Researcher: Which surface of the target does this binder cover?

Modeller: A helical stretch and the neighbouring loops and strands of a Spiroplasma protein containing a tyrosine-specific protein phosphatase domain. All structures and outcomes here are computed predictions, not measurements.

Researcher: The target sequence is: MPRKLVIDNLAVGNQFLIPVDIENKVIISDVYFNLLCYDRTAIARKKGYLLWEHKIILKLFDYYNIDNISKITIIAGLKFLNEKVKTETTYLACYDGISQSSALAFIYLVANKVIPLLPFEEAIVYFLTNYYSLMKLNQGIYDFLKQHYPYTTLNELAQAKWKDFHG

The starting 84-residue minibinder is: PPKLSDEEIQRLAGLVLQAGSDLEKYGDGDPDAYSDVTYKGHTFRVYSNKGVVRVETMQPDDPAGLEALRRVRAVVKANLDNLR

The predicted pose of the binder on its target:
Amino acid sequence: MPRKLVIDNLAVGNQFLIPVDIENKVIISDVYFNLLCYDRTAIARKKGYLLWEHKIILKLFDYYNIDNISKITIIAGLKFLNEKVKTETTYLACYDGISQSSALAFIYLVANKVIPLLPFEEAIVYFLTNYYSLMKLNQGIYDFLKQHYPYTTLNELAQAKWKDFHG
Amino acid sequence: PPKLSDEEIQRLAGLVLQAGSDLEKYGDGDPDAYSDVTYKGHTFRVYSNKGVVRVETMQPDDPAGLEALRRVRAVVKANLDNLR
């Protein structure tokens, strides 16, 4: 699947065709998490994420149940997007660009009021219609998105400094 | 083993990366530990130690095996280098 521009500074796609011309990368992948967890250039190496100045590797979210590590991982992704997307281009990927990465893009757009405050199901339709039609959610990710909508609490937790942000 | 298309090479490179990841996750840190990956007649032996993925063909006498190995190595290297 080729990458798709969700908003001016945010593109979503798969983890196999990562563009070299986009400086910031948010990659949701157990494959790259496990292969890069020994890289000493990382600013932080946590159970749920690996952080650099211009990239973050997020551990794969649980498909059926979002646990505490997965919640912290999602908040770390939101935090990185909040820091980068306003002024810099960012590529957001999971395996195929359909589920985890699009869900995080949805969280970002709702939390930053790009998507208007609507009932949850209408906000999902709004996102599919106006930003990214390829999103498909398993039940676990769907339940997480519904439970935490409109993500005000997640966004508050994302405001902590990285040195105080614990996985 | 048959000659592989570009799409098939990408698929096989993905299986190699997955095998490397599994070795890092479940391995004991043994640099000689390996996982064999088979796809459309090609069998590759994958090693991974501290994020350095190495792959060898189990069919080193077959020109199609050697060519697939070369292409898979290039894709694996390109993907990992892009994330450095």

What does L17→F + S21→E, in the binder's first helix, do?

Modeller: Computed binding is essentially unchanged, so the starting design remains the incumbent. F17 lies against target Q15, F16, V31 and Y32, while E21 trades serine's hydrogen bond to target N34 for bonds to S29 and the D30 and V31 backbone. The binder shifts and loses contacts with target L35 and Y38, perhaps cancelling the gains.

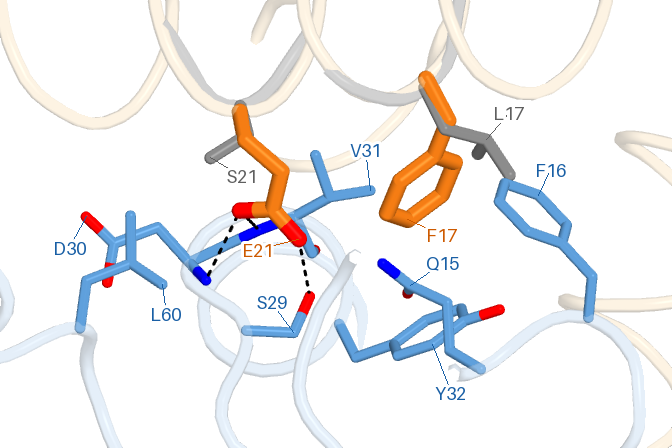
L17→F + S21→E near target F16, S29 and V31, old binder overlaid on the new pose, with old side chains gray, new orange and target residues blue. Each close-up shows one of several predicted models, with close polar atoms joined by dashes; only those that persist from model to model count as bonds in the text.

Researcher: What about E24→R + K50→P, in that helix and a loop?

Modeller: Computed binding goes down sharply. E24 originally rests against target N34, and K50 against target Y38. This candidate has no reliable placement, so contacts cannot show which replacement is responsible.

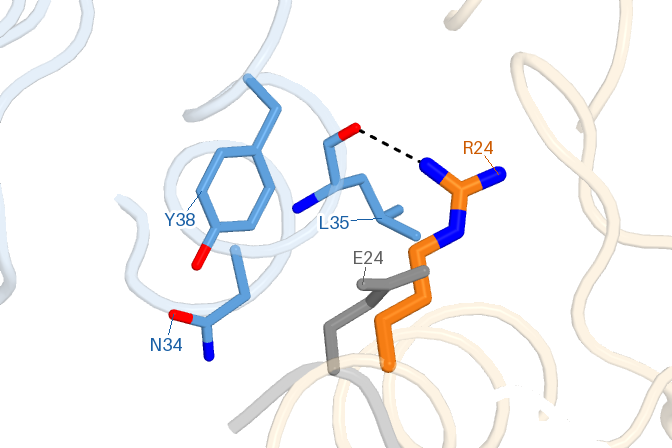
E24→R beside target N34, L35 and Y38.

Researcher: And G14→E + L83→N, one in each helix?

Modeller: The pair is computed to be strongly unfavorable, again with an uncertain pose. G14 only grazes target F16, whereas L83 nestles among target I18, Y32 and L36. A polar amide may suit that greasy patch poorly, though E14 could also matter.

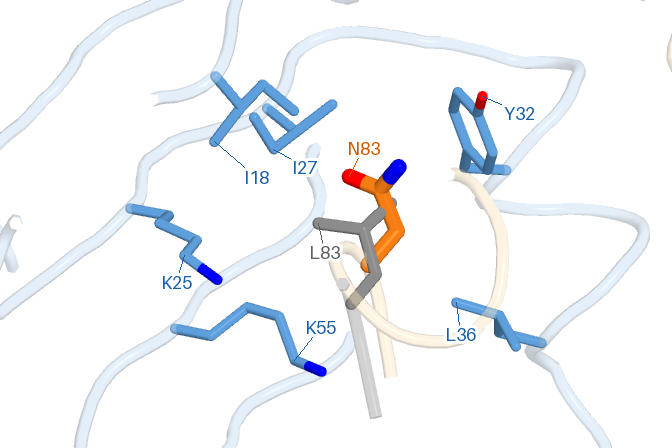
L83→N among target I18, Y32 and L36.

Researcher: How does K25→M + L83→V, in the same helices, fare?

Modeller: Computed binding holds level, and the incumbent stays. M25, like lysine, hardly reaches target N34. The smaller V83 loses target I18 and L36 but keeps Y32 and the backbone hydrogen bond to K55. New backbone bonds from binder N82 and R84 to target K25 and K55 may compensate.

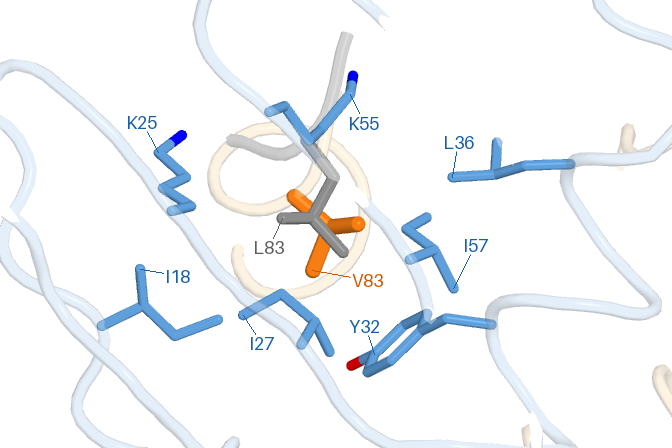
L83→V near target I18, Y32, L36 and K55.

Researcher: What happens with K50→D + G51→P in the binder's loop?

Modeller: Computed binding drops steeply. In the incumbent, K50 leans on target Y38 and G51 skims target L35 and Y38. Reversing the charge or stiffening the loop might disturb this, but no dependable pose emerges to check.

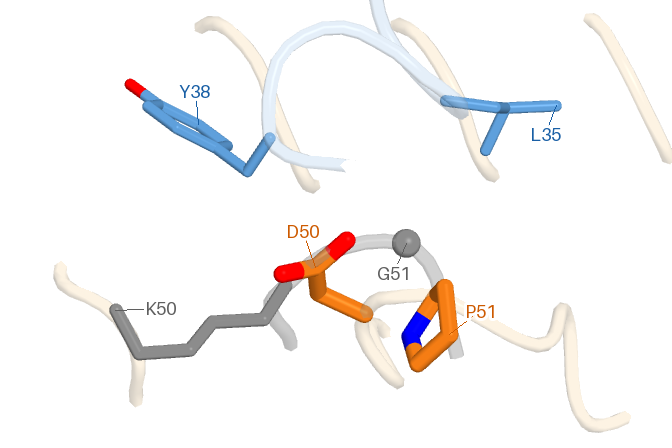
K50→D + G51→P beside target L35 and Y38.

Researcher: And K25→H + R84→F, the latter at the binder's tail?

Modeller: This candidate is computed to be very unfavorable. Both positions start with marginal contact, yet H25 now presses against target N34, and F84 against target L36, D39 and K55. The added contacts don't explain the loss.

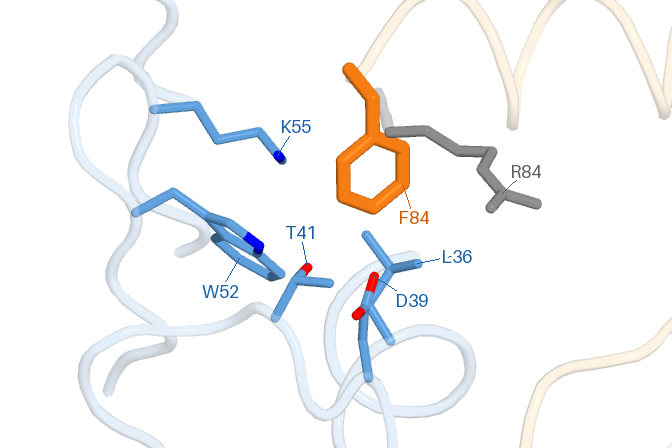
R84→F near target L36, D39 and K55.

Researcher: What does K25→E + N79→Q, one per helix, give?

Modeller: Computed binding goes up, making this the incumbent. Glancing contacts become hydrogen bonds, from E25 to target N34 and from Q79 to target Y32, although binder E24 leaves N34. A carboxylate can accept a bond from an amide, and glutamine reaches farther than asparagine, so either replacement could contribute.

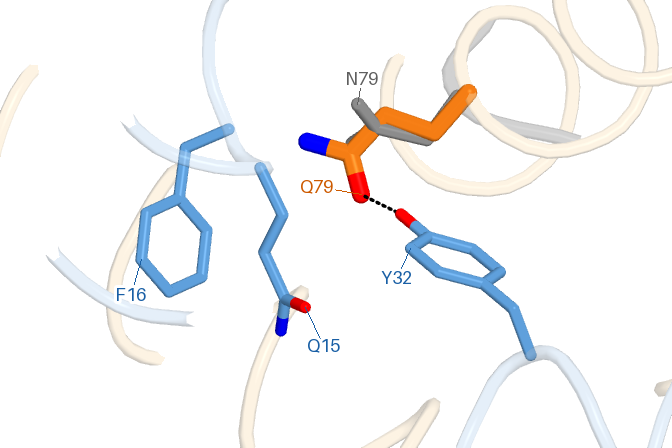
N79→Q beside target Q15, F16 and Y32.

Researcher: From there, what about S21→Y + K50→V?

Modeller: Computed binding falls a long way. Y21 exchanges serine's bond to target N34 for one to S29 and spreads over Q15, F16, V31, Y32 and Y95, while V50 loses target Y38. The binder moves, shedding the hydrogen bonds of E25 and Q79. The ring may be too bulky for the earlier pose.

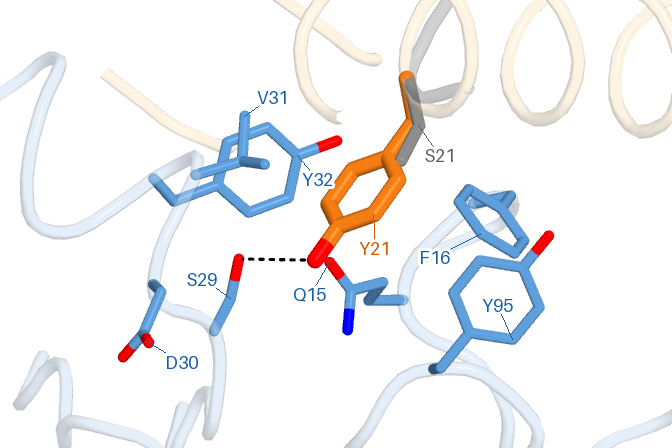
S21→Y near target F16, S29, V31 and Y95, with the old binder overlaid on the new pose.

Researcher: And L80→E alone, in the second helix?

Modeller: It is computed to be strongly unfavorable. Leucine sits against target Y32 and L35, while glutamate finds no lasting contact, and binder K50 and L83 lose target Y38 and L36 respectively. This nonpolar patch probably cannot repay the cost of stripping water from a charge.

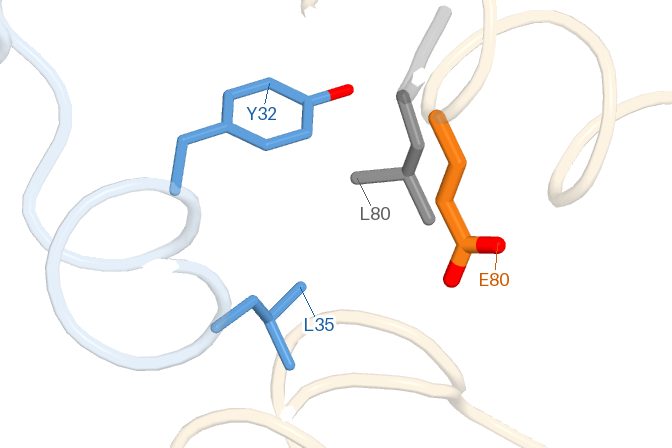
L80→E beside target Y32 and L35.

Researcher: What comes of E25→Y + Q79→S?

Modeller: Computed binding goes down. Y25 touches target N34 without glutamate's hydrogen bond, and the short S79 scarcely reaches target Y32, glutamine's bonding partner. Either change could be responsible.

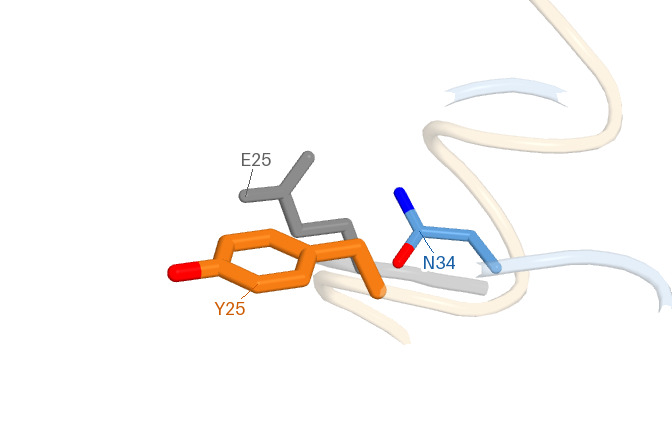
E25→Y beside target N34.

Researcher: How about Q18→R + V75→T, in the first and second helices?

Modeller: The pair is computed to be favorable and is carried forward. Where Q18 only brushes target V31, R18 lies against it and forms a salt bridge with target D30. Binder E24 gains a hydrogen bond to target Y38, and E25 a salt bridge to target K59, though it also nears the like-charged D30. Position 75 has no stable target contact either way, so arginine is the likelier cause, but it isn't tested alone.

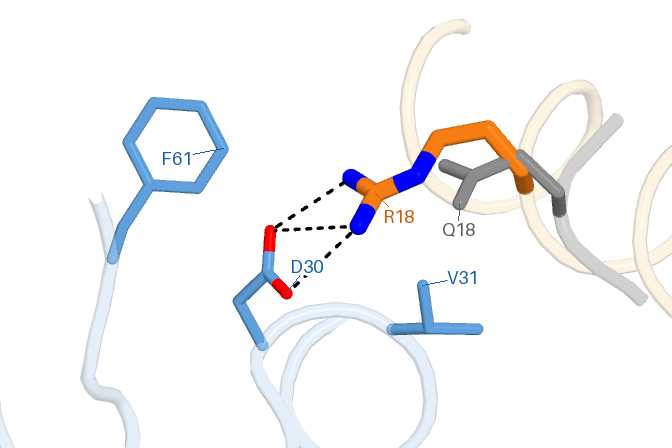
Q18→R near target D30 and V31.

Researcher: And E24→Y + L80→Y?

Modeller: Computed binding goes down markedly. Y24 contacts target N34, C37 and Y38 but lacks glutamate's hydrogen bond to Y38. Y80 meets target L36 instead of Y32 and L35, and binder R18 slips off target V31. One or both rings may fit poorly.

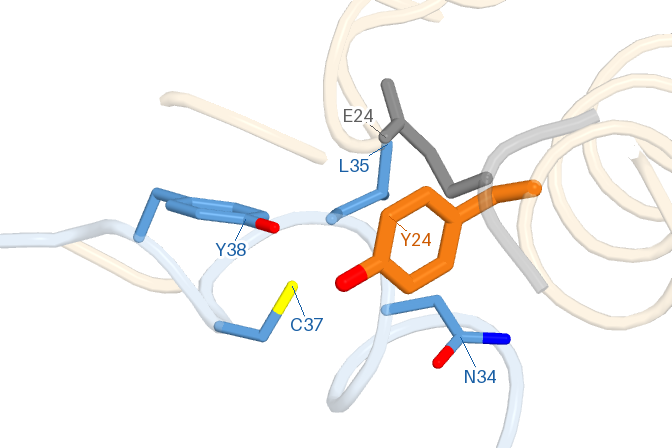
E24→Y near target N34, C37 and Y38.

Researcher: What does Q79→P do by itself?

Modeller: Computed binding rises, and this candidate becomes the incumbent. Proline gives up the hydrogen bond to target Y32 and settles against both F16 and Y32. Binder Q10 gains target F16, and L17 switches from target L35 to Y32. Proline often strains helices, but its ring pairs well with aromatic faces, which may matter more here.

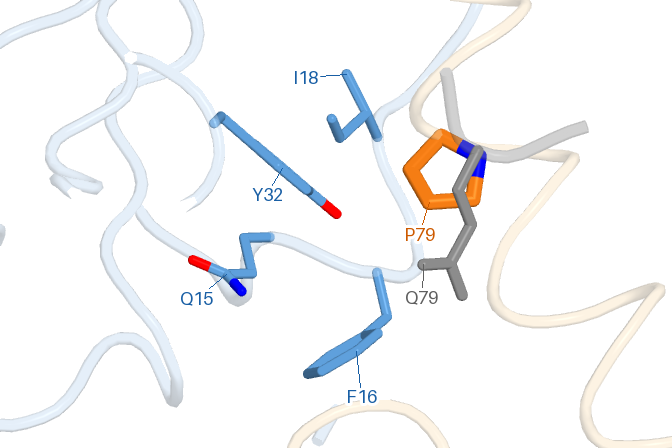
Q79→P beside target F16 and Y32.

Researcher: And E25→L?

Modeller: It is computed to be about neutral, so E25 stays. Leucine still touches target N34 but loses the hydrogen bond there and the salt bridge to target K59, while binder L17 picks up target F16. Those polar links may add little net benefit.

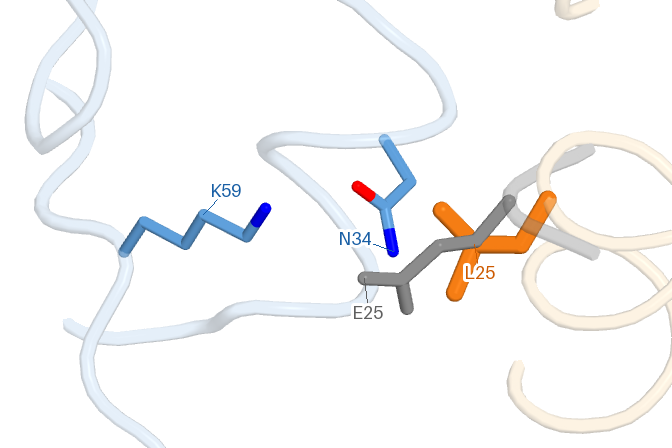
E25→L near target N34 and K59.

Researcher: What about Q10→R + P79→N, one in each helix?

Modeller: That is computed to be unfavorable. Both positions let go of target F16: R10 merely grazes target L17, and N79 keeps only target Y32. This suggests that covering F16 matters, without separating the two replacements.

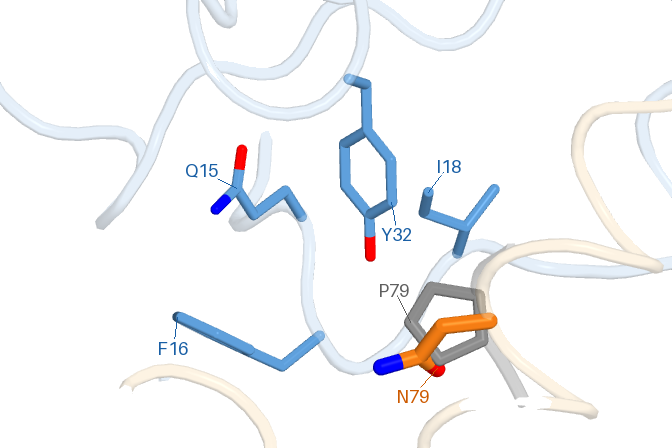
P79→N near target F16, I18 and Y32.

Researcher: Which design comes out best overall?

Modeller: The one carrying Q18→R + K25→E + V75→T + N79→P, whose computed binding is far above the start's: PPKLSDEEIQRLAGLVLRAGSDLEEYGDGDPDAYSDVTYKGHTFRVYSNKGVVRVETMQPDDPAGLEALRRVRATVKAPLDNLR

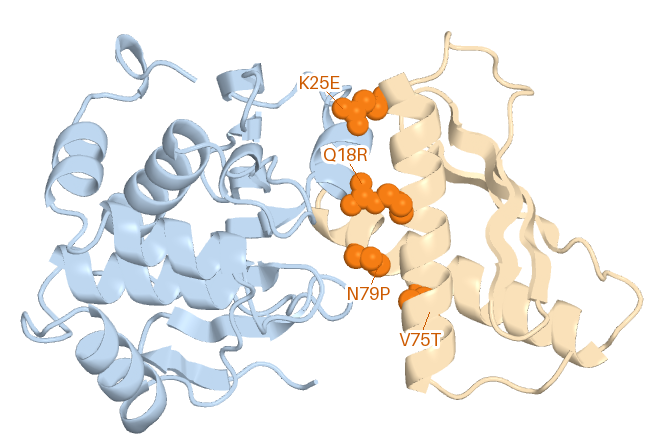
The final complex, target pale blue and binder pale orange, with side chains that differ from the start as orange spheres.

Researcher: So what does this target want from a binder?

Modeller: The predictions favor nonpolar side chains over target F16, I18, Y32, L35 and L36: proline at binder position 79, leucine at 80, and leucine, or perhaps valine, at 83. Along the binder's first helix, they favor arginine at 18 facing target D30, a small serine at 21 bonding to target N34, and glutamate at 24 bonding to target Y38, though none is tested alone. Binder position 25 accepts glutamate or leucine.

They argue against burying a charge at 80 and, less certainly, against a polar residue at 83 or aromatic rings at 21, 24, 25, 80 and 84. They also favor keeping binder K50 against target Y38, since every pair replacing it fares much worse. Extra contacts alone do not reliably raise computed binding.